Q: The target is the putative Se/S carrier protein-like domain-containing protein from Caldanaerobius.

Target sequence: MHEFCIIVFYSSQHAMYFESRLKYLGLNVAVMPTPRGITQGCSYSIRFSIEDFEKVAQEYDKIKFPIAGIFKVMMMYGKYKAVEKLK

Starting minibinder: MDILKELYEESKEIEKELRKFLKKNKKKSSKKRRKAKSKLQFAIFLSNKLKKAIKEPDSEEARFFRKLGKKFSKALEEIREELKKL

Modelled complex:
């Protein structure tokens, strides 16, 4: 069982900026494909550790680019088993 | 020319191009207009951050943009290319 968080942007530029900020601040983050069903079109997800949620949320509040949300994702056997919207 | 000033000038030019697109293409689909507005929002955001960084060259934010200057320049060029497709 593997749990992590994602923040889902609609713009590649917004995601690129935010990922760059988080990495610059020392967080362990990565871009990943958005899990199916979260958005209807193209979207850009950044994966981060659940323990970093508060720091990521604080940094997001400084920019407030449009997002689909921040989600907790659970994977088992390479499949998404649960997606919970946190913000 | 300093990379911050180069980025700032490029970002301001992208703002002008996007505003011209939106003014000229009021009849485009709402999806294409939303994409252009999102890009404009990013360019405005970036310009404002760069303007501050230029005024405060020893700041953390100025160091951030200098370190990633080429990445942001590439992102702005990608916006210009995407705009041509709208």
């Amino acid at each position: 069982m593997h749990e992590f968080c994602i923040i889902v942007f609609y713009s590649s530029q917004h995601a690129m900026y935010f990922e760059s900020r988080l990495k610059y601040l020392g967080l362990n983050v990565a871009v990943m494909p958005t899990p199916r069903g979260i958005t209807q079109g193209c979207s850009y997800s950044i994966r981060f550790s659940i323990e970093d949620f508060e720091k990521v949320a604080q940094e997001y509040d400084k920019i407030k680019f449009p997002i689909a949300g921040i989600f907790k994702v659970m994977m088992m056997y390479g499949k998404y088993k649960a997606v919970e919207k946190l913000k | 020319m300093d990379i911050l000033k180069e980025l700032y000038e490029e970002s301001k030019e992208i703002e002008k191009e996007l505003r011209k697109f939106l003014k000229k293409n009021k009849k485009k689909s709402s999806k294409k207009r939303r994409k252009a507005k999102s890009k404009l929002q990013f360019a405005i955001f970036l310009s404002n951050k760069l303007k501050k960084a230029i005024k405060e060259p020893d700041s953390e934010e100025a160091r951030f943009f200098r370190k990633l200057g080429k990445k942001f320049s590439k992102a702005l060029e990608e916006i210009r290319e995407e705009l041509k497709k709208l």

A: All structures and binding effects here come from computer modelling, with nothing measured.

Q: What do the binder edits S38T, F42V and F64Y do?

A: The modelled interaction gets much weaker, with no reliable placement on the target. In the starting design, F42 on helix 2 lies against target Q13, H14 and Y17, while F64 on helix 3 covers target Y17, S20, R21 and Y24. Shrinking one ring and adding a hydroxyl to the other may disrupt both patches, though S38T could contribute. The start remains the incumbent.

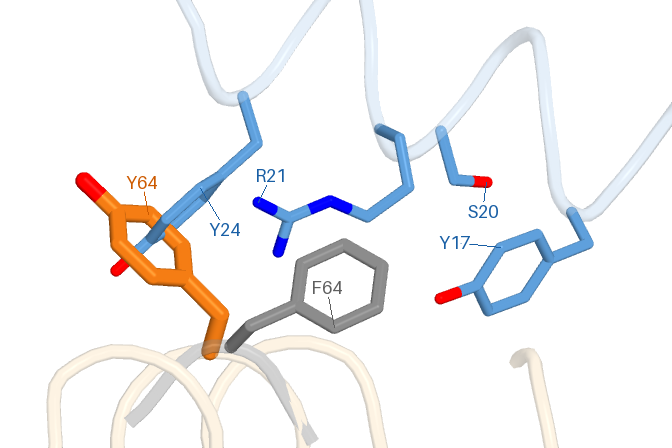
F64Y, with the variant laid onto the earlier pose, shows the old side chain in gray, the new in orange and target Y17, S20, R21 and Y24 in blue. Throughout, dashed lines are the polar contacts of just the one model drawn; some don't hold up in repeat predictions, and the text doesn't count them.

Q: What about M1P, F45H and E60K?

A: Predicted binding is about the same, so the incumbent stays. Histidine at 45 keeps the phenylalanine's contacts with target Y17, I63 and F65 and adds a hydrogen bond to Y17. K60 gives up the salt bridge to target R21, but binder E61 takes it over, which may compensate. Position 1 makes no lasting contact.

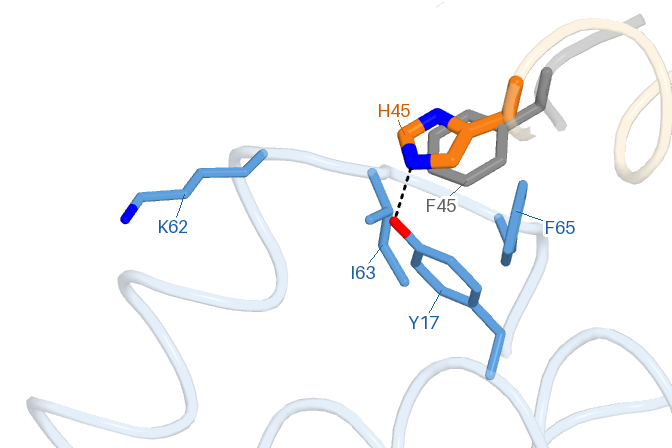
F45H is shown with target Y17, K62, I63 and F65.

Q: And F45W, I79N and E82S?

A: This variant is expected to be a much weaker binder. Tryptophan still meets target Y17 and F65 but loses I63, perhaps because the larger ring fits poorly. On helix 3, N79 only grazes target Q13, where isoleucine rested, and S82 is out of contact.

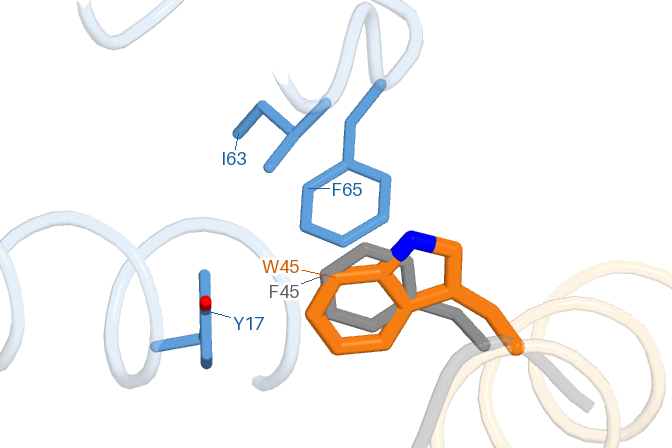
F45W appears beside target Y17, I63 and F65.

Q: How do F64W, K71F and A75R fare?

A: They weaken the modelled interaction sharply, leaving no trustworthy pose. All three put bulkier side chains on helix 3, where binder K71 lay along target M16 and hydrogen-bonded to S20, and A75 just reached M16. Crowding is a plausible cause.

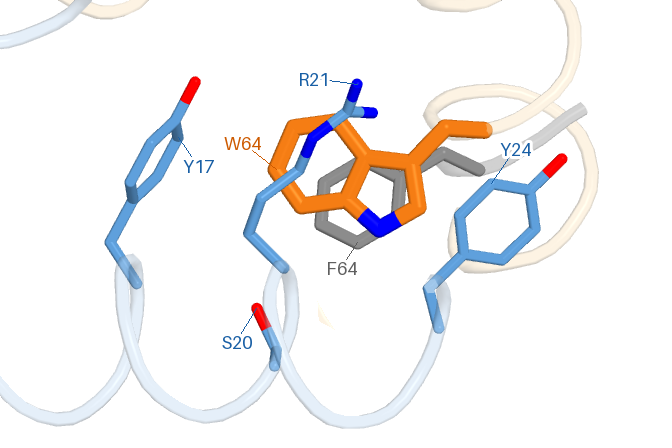
F64W is drawn with target Y17, S20, R21 and Y24.

Q: What happens with Q41R, F65G and E78A?

A: The modelled interaction gets weaker. R41 gains contact with target P66, but glycine removes the binder F65 ring from target Y17. Glycine also tends to destabilize helices, so these costs may outweigh the gain. Position 78 stays clear of the target.

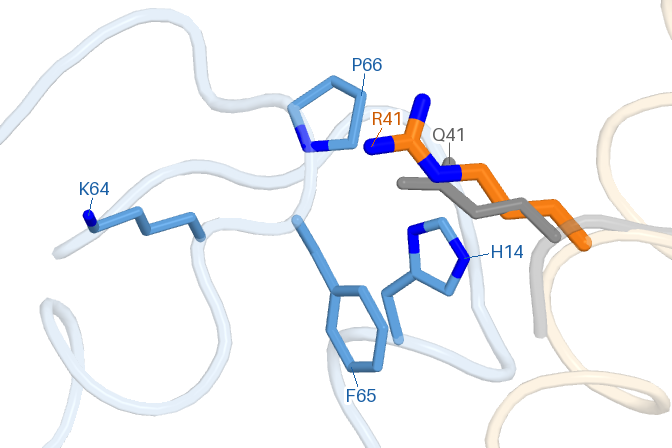
Q41R is shown near target H14, K64, F65 and P66.

Q: And F64M, K71L and E82Q?

A: A much weaker binder is predicted. M64 retains target Y17, R21 and Y24 but misses S20, and L71 keeps target M16 but cannot hydrogen-bond to S20. Binder E60 also loses its bridge to target R21. New contacts, including a hydrogen bond from Q82 to target Q13, apparently cannot replace the flat ring and these polar links.

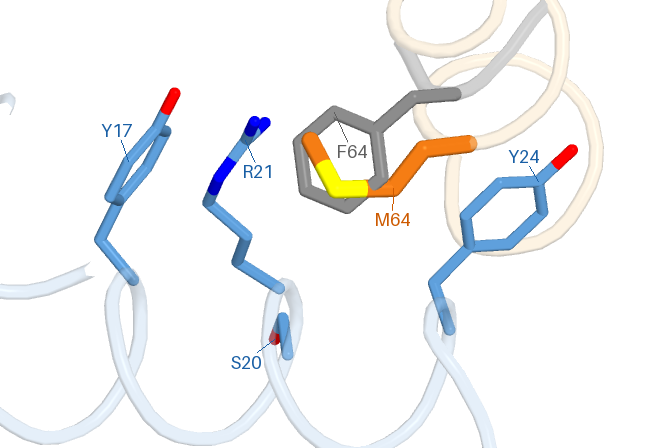
F64M appears with target Y17, S20, R21 and Y24.

Q: What comes of F42H, F45L and E60K?

A: The modelled interaction becomes far weaker, and the binder finds no dependable position. E60K appeared earlier in a variant that held level, so suspicion falls on replacing both helix 2 phenylalanines, which together span the target from Q13 and H14 to I63 and F65.

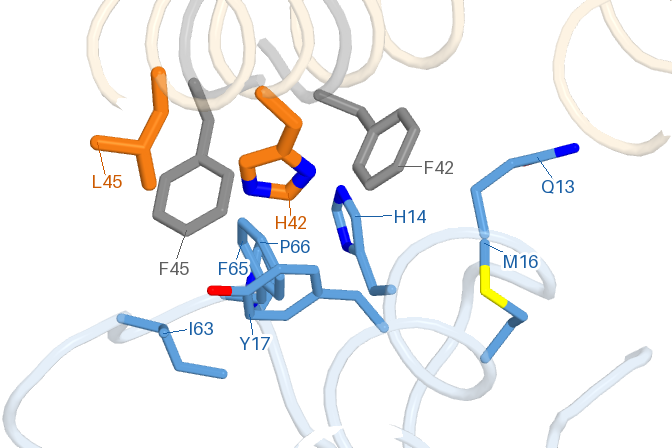
F42H and F45L, laid onto the earlier pose, are shown with target Q13, H14, M16, Y17, I63, F65 and P66.

Q: What about E60L, K71S and F72Y?

A: Expected binding is much weaker. L60 still touches target Y24, while binder E61 inherits the bridge to target R21. Y72 keeps target M16 and Y17 and adds a hydrogen bond to S20, but the short S71 reaches neither M16 nor S20. Losing the lysine's reach may matter, as may the cost of burying a hydroxyl at 72.

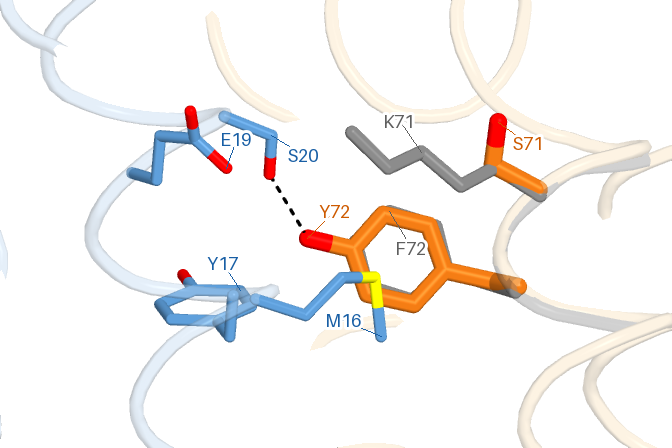
F72Y and K71S are drawn with target M16, Y17, E19 and S20.

Q: How do D2S, S38N and E61D turn out?

A: The modelled interaction gets stronger, and this variant becomes the incumbent. On helix 2, serine 38 only brushed target S11 and H14, whereas asparagine rests against both and makes a backbone hydrogen bond with H14. D61 joins E60 in pairing with the positive target R21. Binder Q41 also gains target F65, and F42 gains M16. Position 2 makes no steady contact, so the other edits are likelier contributors, though neither is isolated.

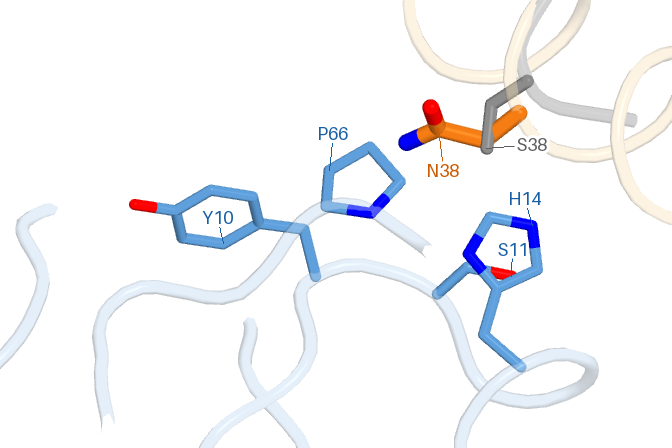
S38N is shown with target Y10, S11, H14 and P66.

Q: From there, what do Q41D, I79N and E82Q do?

A: They yield what is expected to be a weaker binder. The short, charged D41 leaves target F65, a ring that offers it little. N79 trades nonpolar contact with target Q13 for a hydrogen bond, while Q82 loses the bond that the incumbent's E82 makes to Q13.

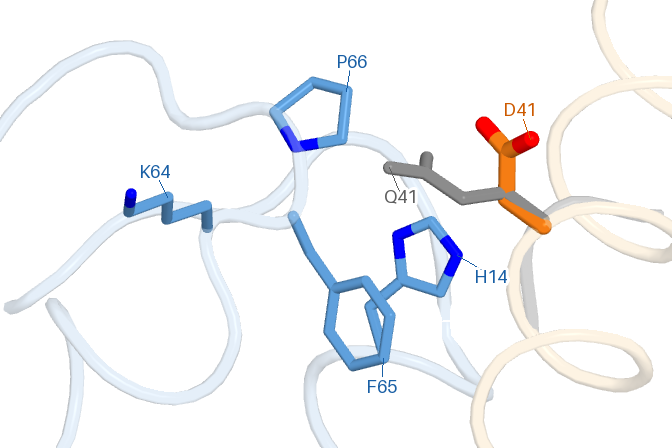
Q41D appears near target H14, K64, F65 and P66.

Q: And Q41L, F45H and E60K?

A: The modelled interaction is essentially unchanged, and the incumbent holds. L41 spreads over target H14, F65 and P66. H45 keeps target F65 and hydrogen-bonds to the I63 backbone but leaves Y17, and K60 forfeits the bridge to target R21. Gains and losses may cancel.

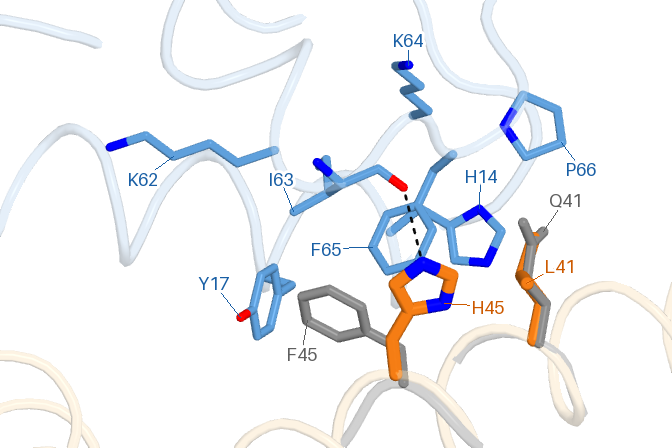
F45H and Q41L are shown with target H14, Y17 and K62 through P66.

Q: What follows from F42A, F45Y and R63M?

A: Predicted binding falls steeply, with no credible docked arrangement. Alanine removes the ring that lay against target Q13, H14 and M16, probably leaving a gap, and tyrosine brings a hydroxyl toward the patch around target I63. Binder R63 had only skimmed target Y24.

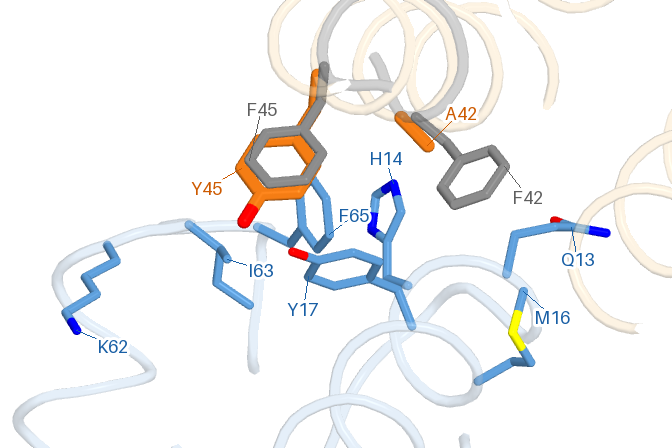
F45Y and F42A, laid onto the earlier pose, appear with target Q13, H14, M16, Y17, K62, I63 and F65.

Q: What about F42H, D61E and R63Y?

A: This is expected to be a far weaker binder. The pose shifts: H42 leaves target Q13 and M16 for Y10, S11 and H14, the site that binder N38 now loses. E61 no longer bridges to target R21, although Y63 gains Y24. A smaller, polar ring at 42 seems unable to hold the original alignment.

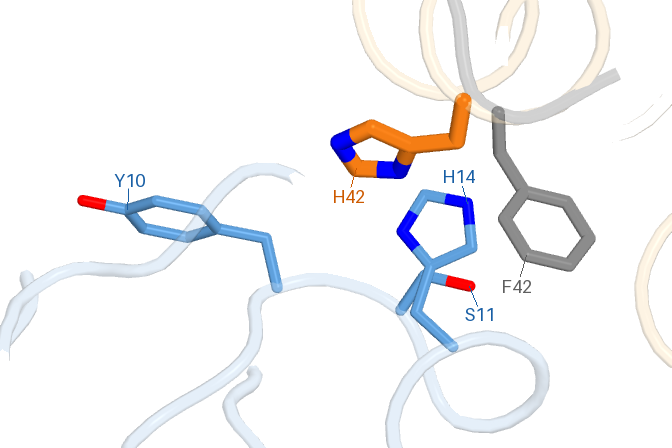
F42H is shown with target Y10, S11 and H14, with the old binder laid onto the new pose.

Q: And K39E, E60Q and F72M?

A: Modelled binding stays roughly level, leaving the incumbent in place. E39 hydrogen-bonds to target S11 and H14, while binder N38 moves from them to target P66. Q60 drops the bridge to target R21, and M72 keeps target Y17 but not M16. The new polar links may offset those losses.

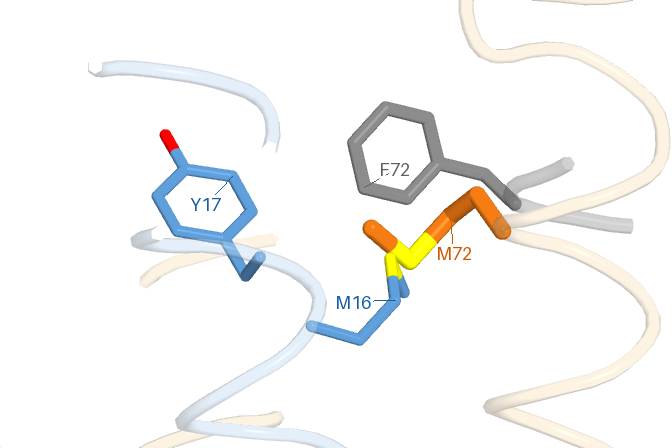
F72M is drawn beside target M16 and Y17.

Q: How do I14A, Q41L and I79V fare?

A: The variant is expected to be a stronger binder and takes over as the incumbent. Glutamine 41 touched only target F65, while leucine also covers H14 and P66, a ring-rich surface suited to a nonpolar side chain. V79 preserves contact with target Q13, and binder position 14 on helix 1 lies off the interface. L41 is the most visible gain, but it is never tested alone.

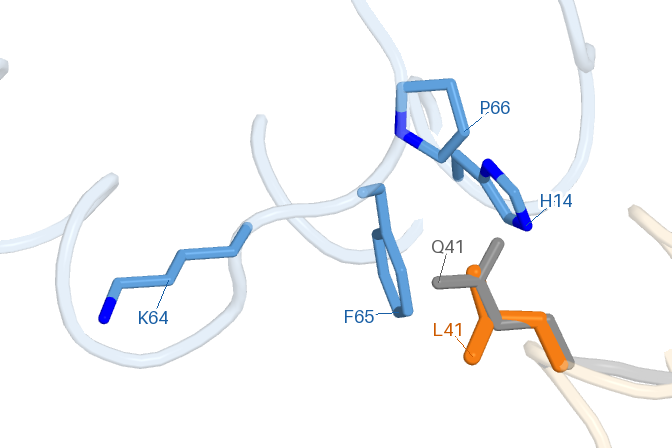
Q41L appears with target H14, K64, F65 and P66.

Q: What happens with F64L, F65Y and E82Y?

A: The modelled interaction gets weaker. L64 holds target R21 and Y24 but lets go of Y17 and S20, suggesting that leucine covers too little. Binder Y65 adds a hydrogen bond to target Y17, yet Y82 loses the one to target Q13, and E60's bridge to target R21 disappears.

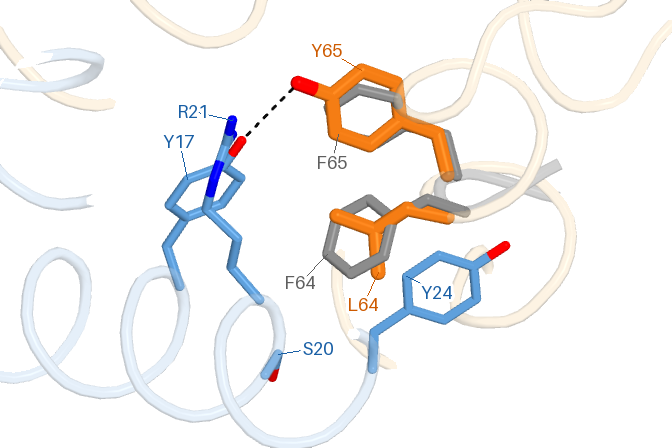
F64L and F65Y are shown with target Y17, S20, R21 and Y24.

Q: And N38K, F42L and E82L?

A: A much weaker interaction is predicted. K38 keeps the backbone hydrogen bond with target H14 and reaches Y10 and S11. L42, however, loses target H14 and M16, touching Q13 and F65 instead. L82 cannot hydrogen-bond to target Q13, and binder V79 loses that residue too. Even a nonpolar substitute at 42 may lack the necessary shape.

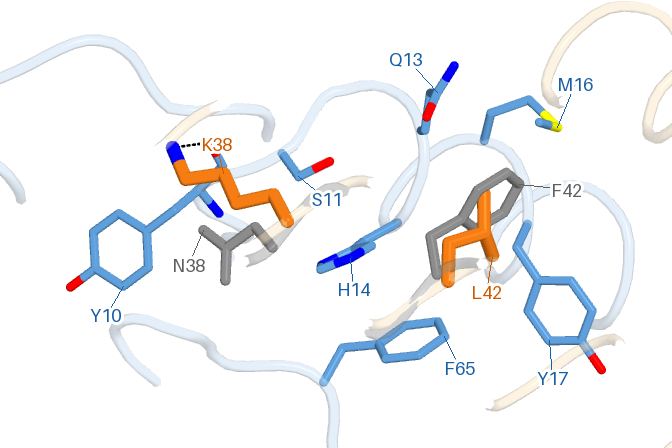
N38K and F42L are drawn with target Y10, S11, Q13, H14, M16, Y17 and F65.

Q: What do F45I, E60N and V79F do?

A: The result is expected to be a weaker binder. I45 touches only target F65, whereas the ring also spanned Y17 and I63. N60 reduces the salt bridge with target R21 to a hydrogen bond. F79 still meets target Q13, but binder E82 loses its bond there.

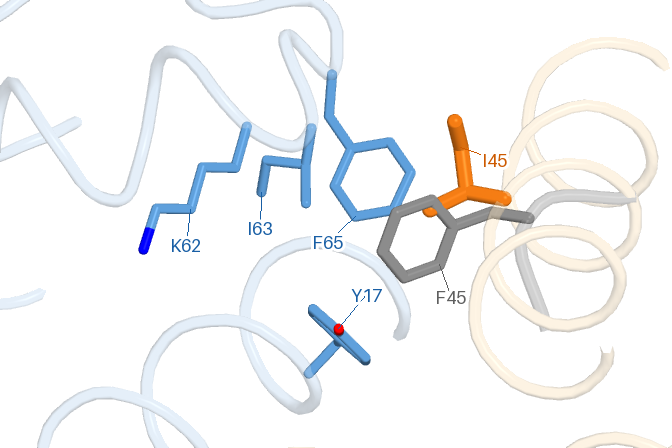
F45I appears with target Y17, K62, I63 and F65.

Q: Which design comes out best overall?

A: The incumbent carrying D2S, I14A, S38N, Q41L, E61D and I79V has a confidently modelled interface and is expected to be a stronger binder than the start.

Final sequence: MSILKELYEESKEAEKELRKFLKKNKKKSSKKRRKAKNKLLFAIFLSNKLKKAIKEPDSEDARFFRKLGKKFSKALEEVREELKKL

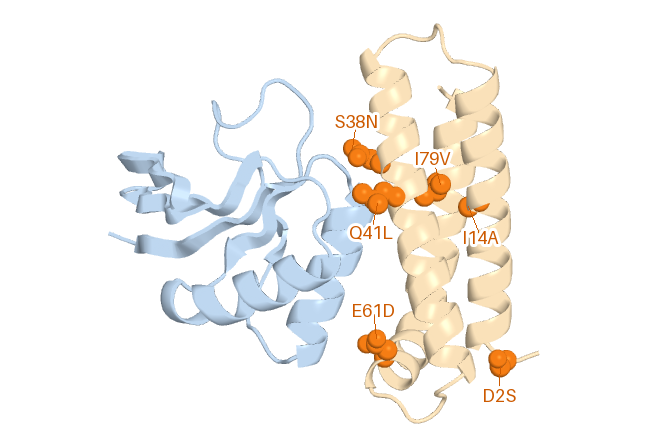
The final complex shows the target in pale blue, the binder in pale orange and the side chains that differ from the start as orange spheres.

Q: What does this target want from a binder?

A: The predictions favor phenylalanine at binder 42, against target Q13, H14 and M16, and at 64, across target Y17, S20, R21 and Y24. Every variant replacing either has weaker modelled binding, although other edits always come along. Position 45 appears to need a modest ring, phenylalanine or histidine, near target I63 and F65. Binder F65 and F72 add cover for target Y17, and K71 supplies length and a polar tip for target M16 and S20.

Around that core, the predictions favor asparagine at 38 by target H14, leucine at 41 on target F65 and P66, and acidic side chains at 60 and 61 for target R21, though E60 can be traded away. Valine or isoleucine at 79 and glutamate at 82 suit target Q13. They argue against shrinking or enlarging the central rings, crowding helix 3, or giving up nonpolar coverage for an extra hydrogen bond.